# Shaping a nanobody against a Pcc1-like subunit

The target is the KEOPS complex Pcc1-like subunit from Haloferacaceae.

Target sequence: MYLSHPVRRMRDDPLDDEVAELRVEPADDDARAALETRVESLGGSLERELRFGGVVVSLAESAVTDLCELDGIERIETVDTLGY

Starting nanobody, numbered sequentially along the chain: QVQLVESVGGLVQPGDSLRLSCAASGPKVPILTMAWFRQVPGKEREFVSHILGRSSTDYADSVEGRFTISRDSAKRTVYLQMNTLAPEDTAAYYCAASTRVLRLSRINENGFSWGQGTLVTVSS

All structures and binding outcomes here are computed predictions, not measurements.

## CDR1 and CDR2 around target Asp17 and Val19

Problem 1. What does changing the binder's leucine 52 to phenylalanine do?

Solution. Computed binding goes down, so the starting design stays. Leu52, in CDR2, only grazes target Val19, and with phenylalanine the binder cannot be placed reliably. The ring may be too bulky here.

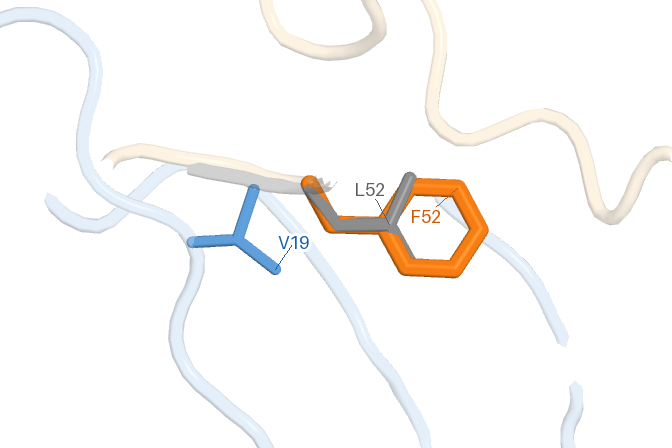
Leucine 52 to phenylalanine beside target Val19, with the old side chain gray, the new one orange and the target blue. These views use one predicted model apiece and draw its polar contacts as dashes; the text follows the consensus of the predictions, so the two can differ.

Problem 2. How does the binder fare with proline 30 changed to asparagine in CDR1?

Solution. It is predicted to bind better and becomes the best design so far. Pro30 merely brushes target Asp17. Asn30 rests against that residue and hydrogen-bonds to its backbone and to target Ser62, while binder Ser73 gains a hydrogen bond to Asp17. Unlike proline, asparagine can donate hydrogen bonds, which probably suits this polar patch.

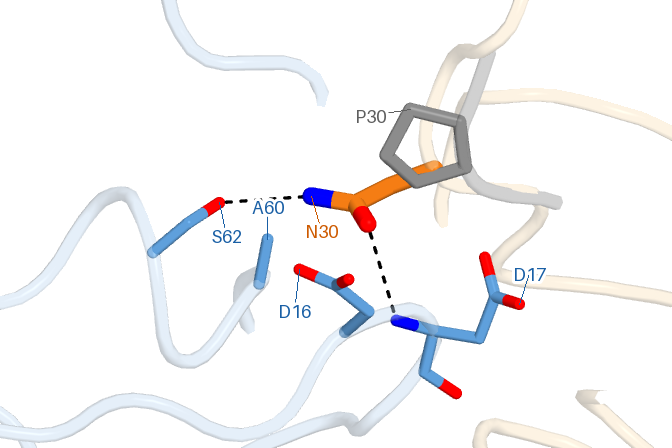
Proline 30 to asparagine, with target Asp16, Asp17, Ala60 and Ser62.

Problem 3. What follows from changing valine 29 to isoleucine and leucine 32 to methionine, both in CDR1?

Solution. The pair is predicted to weaken binding greatly and is dropped. Beforehand, Val29 skims target Asp17, and Leu32 lies against target Val19 and Ala60. The variant has no dependable pose. Disturbing Leu32's hydrophobic fit is a possible cause, but neither change is tested alone.

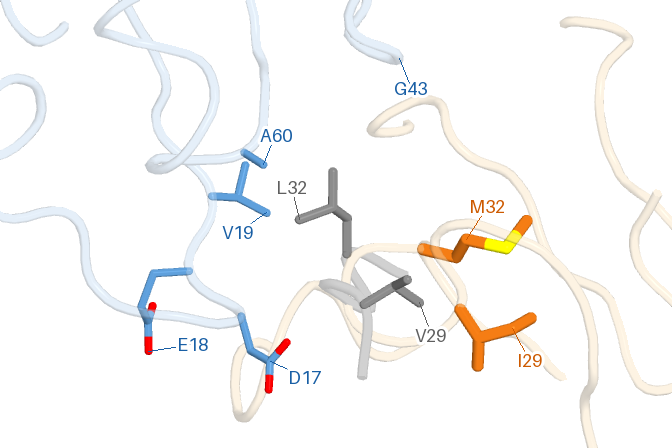
Valine 29 to isoleucine and leucine 32 to methionine, near target Asp17, Val19 and Ala60.

Problem 4. What if the binder's leucine 52 changes to valine?

Solution. Computed binding goes up, and Val52 is kept. It settles against target Val19, which leucine hardly touches, and binder Arg103 gains packing against target Glu47. Given the phenylalanine result, a compact side chain seems to fit best.

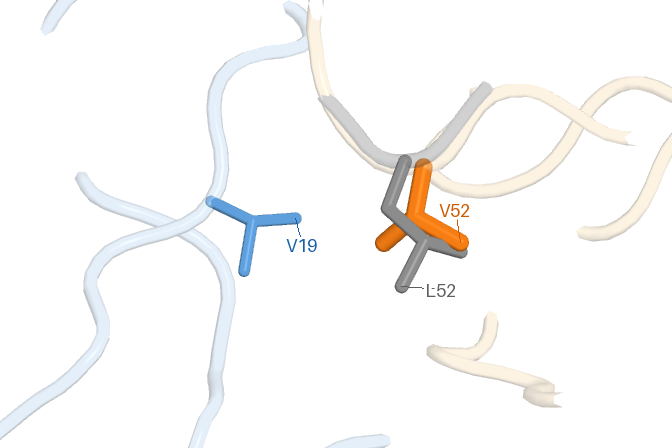
Leucine 52 to valine beside target Val19.

Problem 5. What is the effect of changing CDR1's asparagine 30 to glycine?

Solution. The variant is predicted to bind worse than the best design so far, so Asn30 stays. Lacking a side chain, glycine scarcely reaches target Asp17. The hydrogen bonds to the Asp17 backbone and target Ser62 disappear, as does binder Ser73's bond to Asp17, supporting the idea that this network matters.

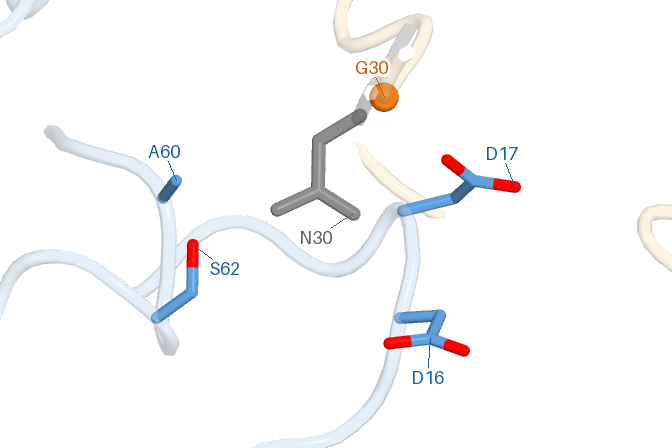
Asparagine 30 to glycine, with target Asp16, Asp17, Ala60 and Ser62.

## The arginines and the rim of the interface

Problem 6. In CDR3, what comes of changing arginine 106 to tyrosine and glycine 111 to asparagine?

Solution. Computed binding stays about the same, and the pair is not adopted. Neither position holds a steady target contact before or after.

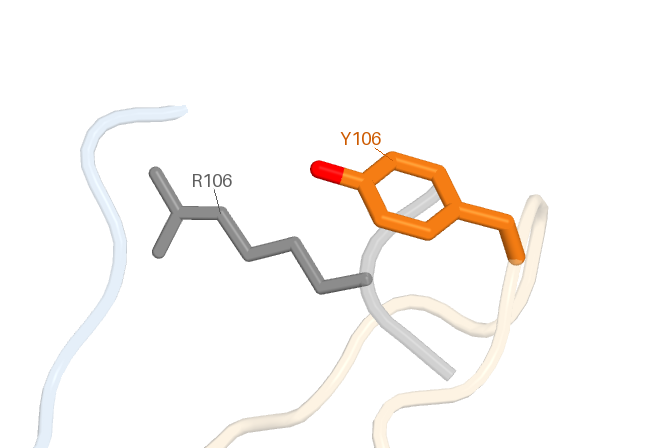
Arginine 106 to tyrosine, with the old binder laid onto the new pose and no target residue close enough to draw.

Problem 7. How does the binder respond to changing arginine 54 to glutamate and arginine 100 to tyrosine?

Solution. Computed binding falls sharply, so both arginines stay. In CDR2, Arg54 hydrogen-bonds to the backbone of target Asp16, and meets target Glu18 through packing and a backbone hydrogen bond. In CDR3, Arg100 forms a salt bridge with target Glu40, bonds to its backbone and leans on target Gly43. No trustworthy pose emerges for the variant. Removing positive charges and adding a negative one plausibly suits this acidic surface poorly, though the trial cannot separate the changes.

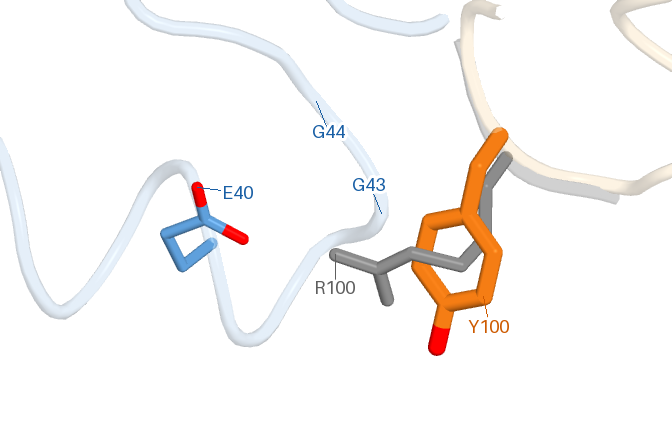
Arginine 100 to tyrosine, laid onto the earlier design's pose, with target Glu40, Gly43 and Gly44.

Problem 8. What happens on changing CDR3's leucine 102 to glutamine?

Solution. Predicted binding is essentially unchanged, and Leu102 remains. Neither side chain engages the target consistently, which may be why polarity matters little here.

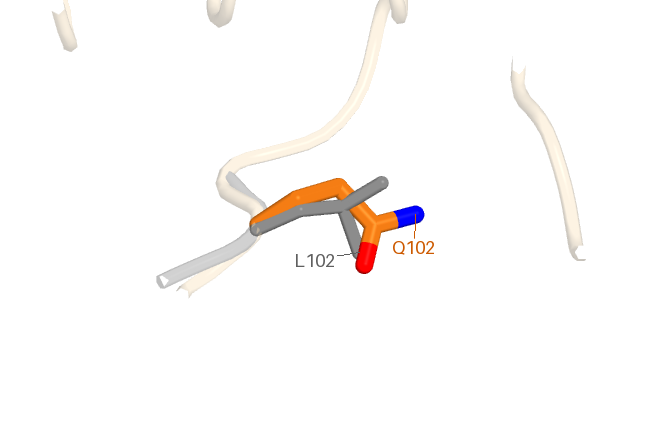
Leucine 102 to glutamine, with no target residue close enough to draw.

Problem 9. What does changing the binder's arginine 106 to tyrosine do alone?

Solution. Computed binding holds roughly level, so Arg106 stays. Neither residue makes a lasting target contact in this comparison.

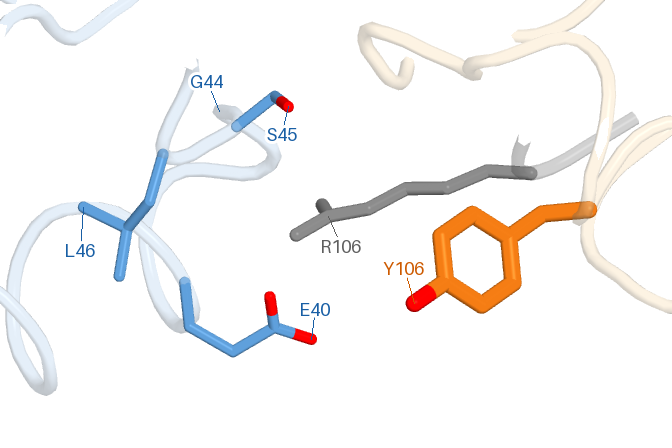
Arginine 106 to tyrosine, with target Glu40, Gly44, Ser45 and Leu46.

Problem 10. What about changing aspartate 58 to asparagine in CDR2 and glycine 111 to asparagine in CDR3?

Solution. Together they are predicted to boost binding, and both are carried forward. The contacts do not explain it: neither position touches the target steadily, before or after, and binder Val52 loses its packing against target Val19. Shedding a negative charge might help near an acidic target, but the change at 58 is never tested alone.

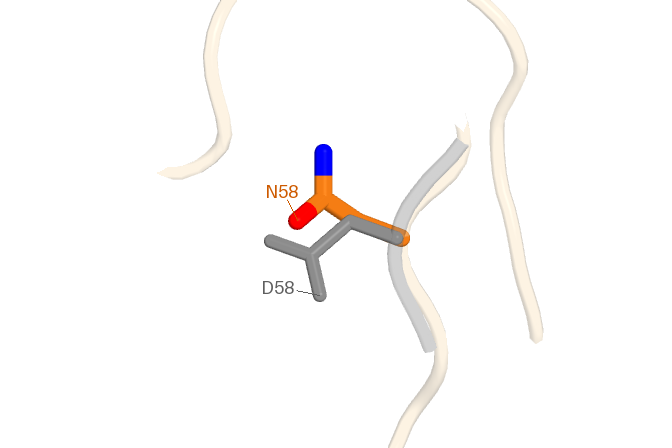
Aspartate 58 to asparagine, with no target residue close enough to draw.

## The loops across the target's strands and acidic edges

Problem 11. How does the design fare on changing isoleucine 31 to lysine in CDR1 and glycine 53 to isoleucine in CDR2?

Solution. It is predicted to bind far worse, and both changes are discarded. Ile31 makes a backbone hydrogen bond to target Asp17, while Gly53 lightly touches target Asp17, Glu18 and Val19. The variant's placement is uncertain. A branched side chain may crowd the space glycine leaves, although Lys31 could also be responsible.

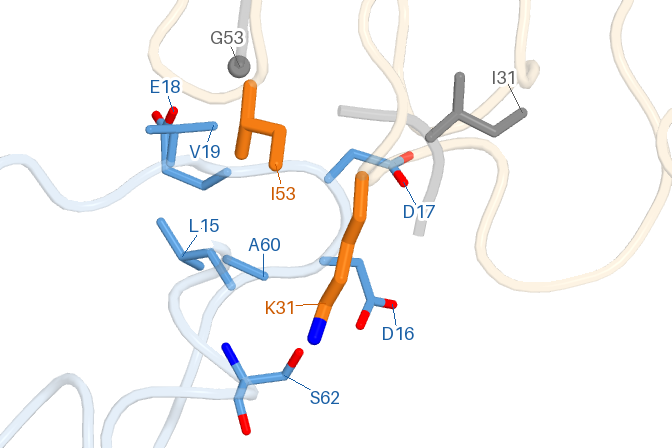
Isoleucine 31 to lysine and glycine 53 to isoleucine, laid onto the earlier design's pose, near target Asp17, Glu18 and Val19.

Problem 12. What results from changing CDR3's valine 101 to leucine?

Solution. Computed binding drops steeply, so Val101 stays. Valine nestles among target Val19, Gly44, Ser45 and Ser58, with a backbone-to-backbone hydrogen bond to target Gly43. Leucine keeps all but the Ser45 contact. Elsewhere, binder Leu32 and Arg103 stop packing against target Val19 and Glu47 respectively, and binder Arg54 loses its backbone bond to target Glu18. The longer side chain may push the other contacts out of place.

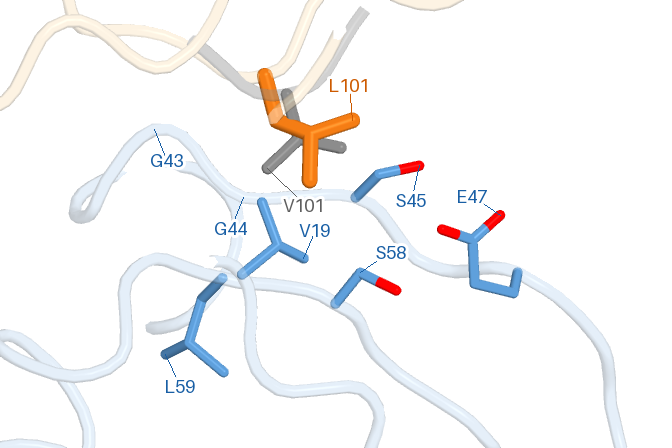
Valine 101 to leucine, with target Val19, Gly43, Gly44, Ser45 and Ser58.

Problem 13. What does changing the binder's arginine 100 to tyrosine do by itself?

Solution. It is predicted to diminish binding and is not kept. Tyrosine still lies against target Gly43, but loses the salt bridge to target Glu40 and the hydrogen bond to its backbone. Packing by a neutral ring apparently cannot replace those polar interactions.

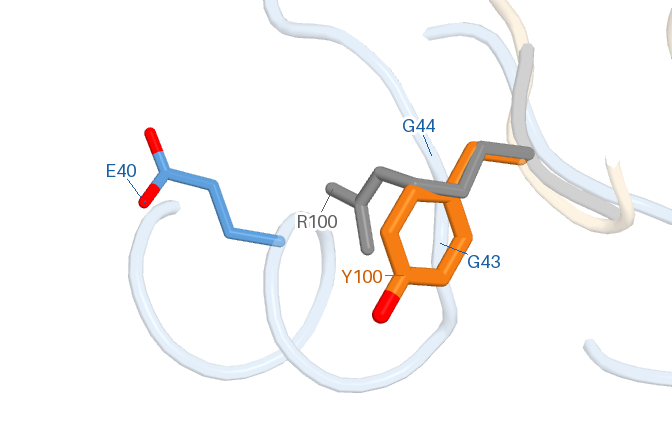
Arginine 100 to tyrosine, with target Glu40, Gly43 and Gly44.

Problem 14. In CDR2, what follows from changing valine 52 to tyrosine and glycine 53 to threonine?

Solution. The variant is predicted to bind much worse and is set aside. Where the old residues only graze the target, both new ones press against its Val19, and Tyr52 also packs against and hydrogen-bonds to its Glu47. Binder Ser73, Arg76 and Arg103 gain polar contacts with target Glu18, Asp17 and Leu46 respectively. However, binder Arg54 loses its hold on target Asp16 and Glu18. Added bulk at either position may displace Arg54, costing more than the new contacts return.

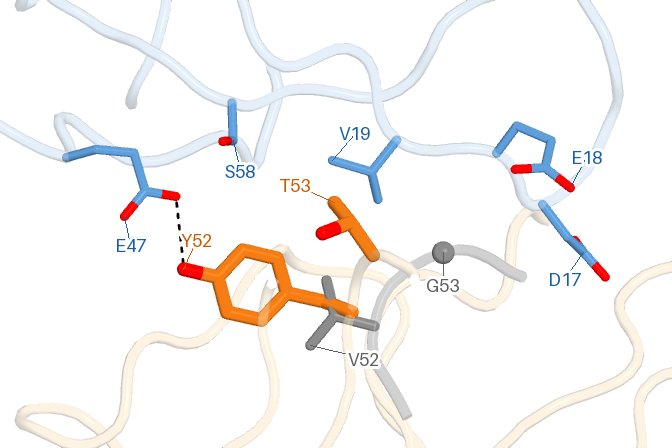
Valine 52 to tyrosine and glycine 53 to threonine, near target Glu18, Val19 and Glu47.

Problem 15. What if the binder's valine 101 changes to serine?

Solution. This is predicted to weaken binding severely, and valine is retained. Serine keeps only the contact with target Val19, losing even the backbone bond to target Gly43. Binder Arg100 trades its bond to the backbone of target Glu40 for one to Gly44. Binder Arg103 loses a hydrogen bond to target Ser58 and gains a salt bridge with target Glu21. Taken with leucine, this suggests the site needs both valine's shape and its hydrophobicity.

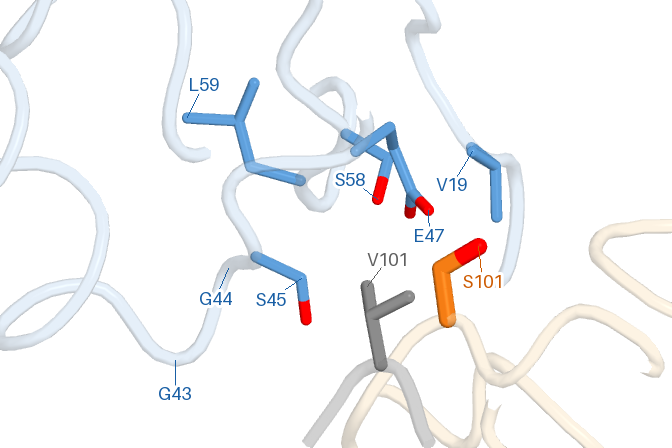
Valine 101 to serine, with target Val19, Gly43, Gly44, Ser45 and Ser58.

Problem 16. What comes of changing asparagine 30 to isoleucine in CDR1 and glutamate 109 to proline in CDR3?

Solution. Computed binding goes far down, and neither change is kept. Ile30 rests against target Asp16 and Asp17 but lacks asparagine's hydrogen bonds. Binder Ile31 loses its backbone bond to Asp17 and binder Arg103 its packing against target Glu47, although binder Arg54 gains a salt bridge with Asp17. The lost bonds echo the glycine trial, but Pro109, though no more in steady contact than Glu109, could distort CDR3.

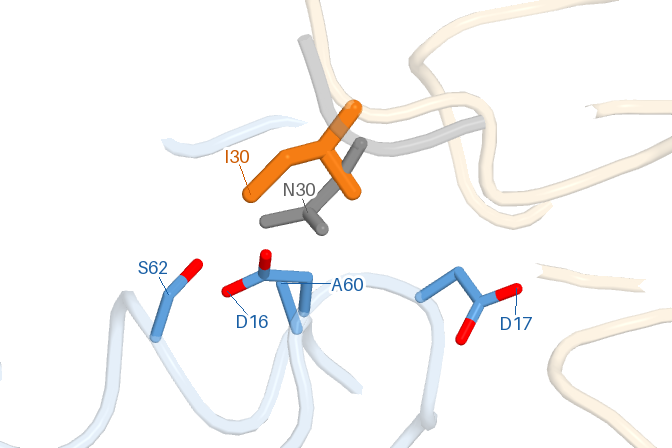
Asparagine 30 to isoleucine, with target Asp16, Asp17, Ala60 and Ser62.

## The whole interface

The best design overall comes from trial 10 and is predicted to bind far better than the start, with a confidently modelled interface. It changes proline 30 to asparagine, leucine 52 to valine, aspartate 58 to asparagine and glycine 111 to asparagine.

Final sequence: QVQLVESVGGLVQPGDSLRLSCAASGPKVNILTMAWFRQVPGKEREFVSHIVGRSSTNYADSVEGRFTISRDSAKRTVYLQMNTLAPEDTAAYYCAASTRVLRLSRINENNFSWGQGTLVTVSS

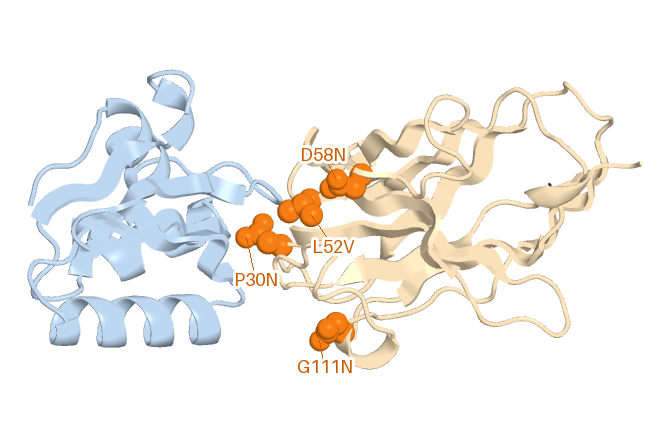
The final complex, with the target pale blue, the binder pale orange and side chains that differ from the start as orange spheres.

The predictions favor a closely fitted hydrophobic center, with binder Val101 and Leu32 against target Val19, surrounded by polar partners for the target's acidic residues. Binder Asn30 bonds to target Asp17 and Ser62, and the binder's Ile31 backbone, Arg71 and Ser73 also hold Asp17. Binder Arg54, Arg100 and Arg103 meet target Glu18, Glu40 and Glu47 respectively. Binder Arg106 also pairs with Glu40 in the final model, though replacing it earlier makes little difference.

On the binder, the predictions therefore favor valine at 101, a hydrogen-bonding side chain at 30, compact residues at 52 and 53, and arginines facing the acidic edges. They disfavor extra bulk at 52 and 53, a longer or polar residue at 101, and loss of the positive charge at 100.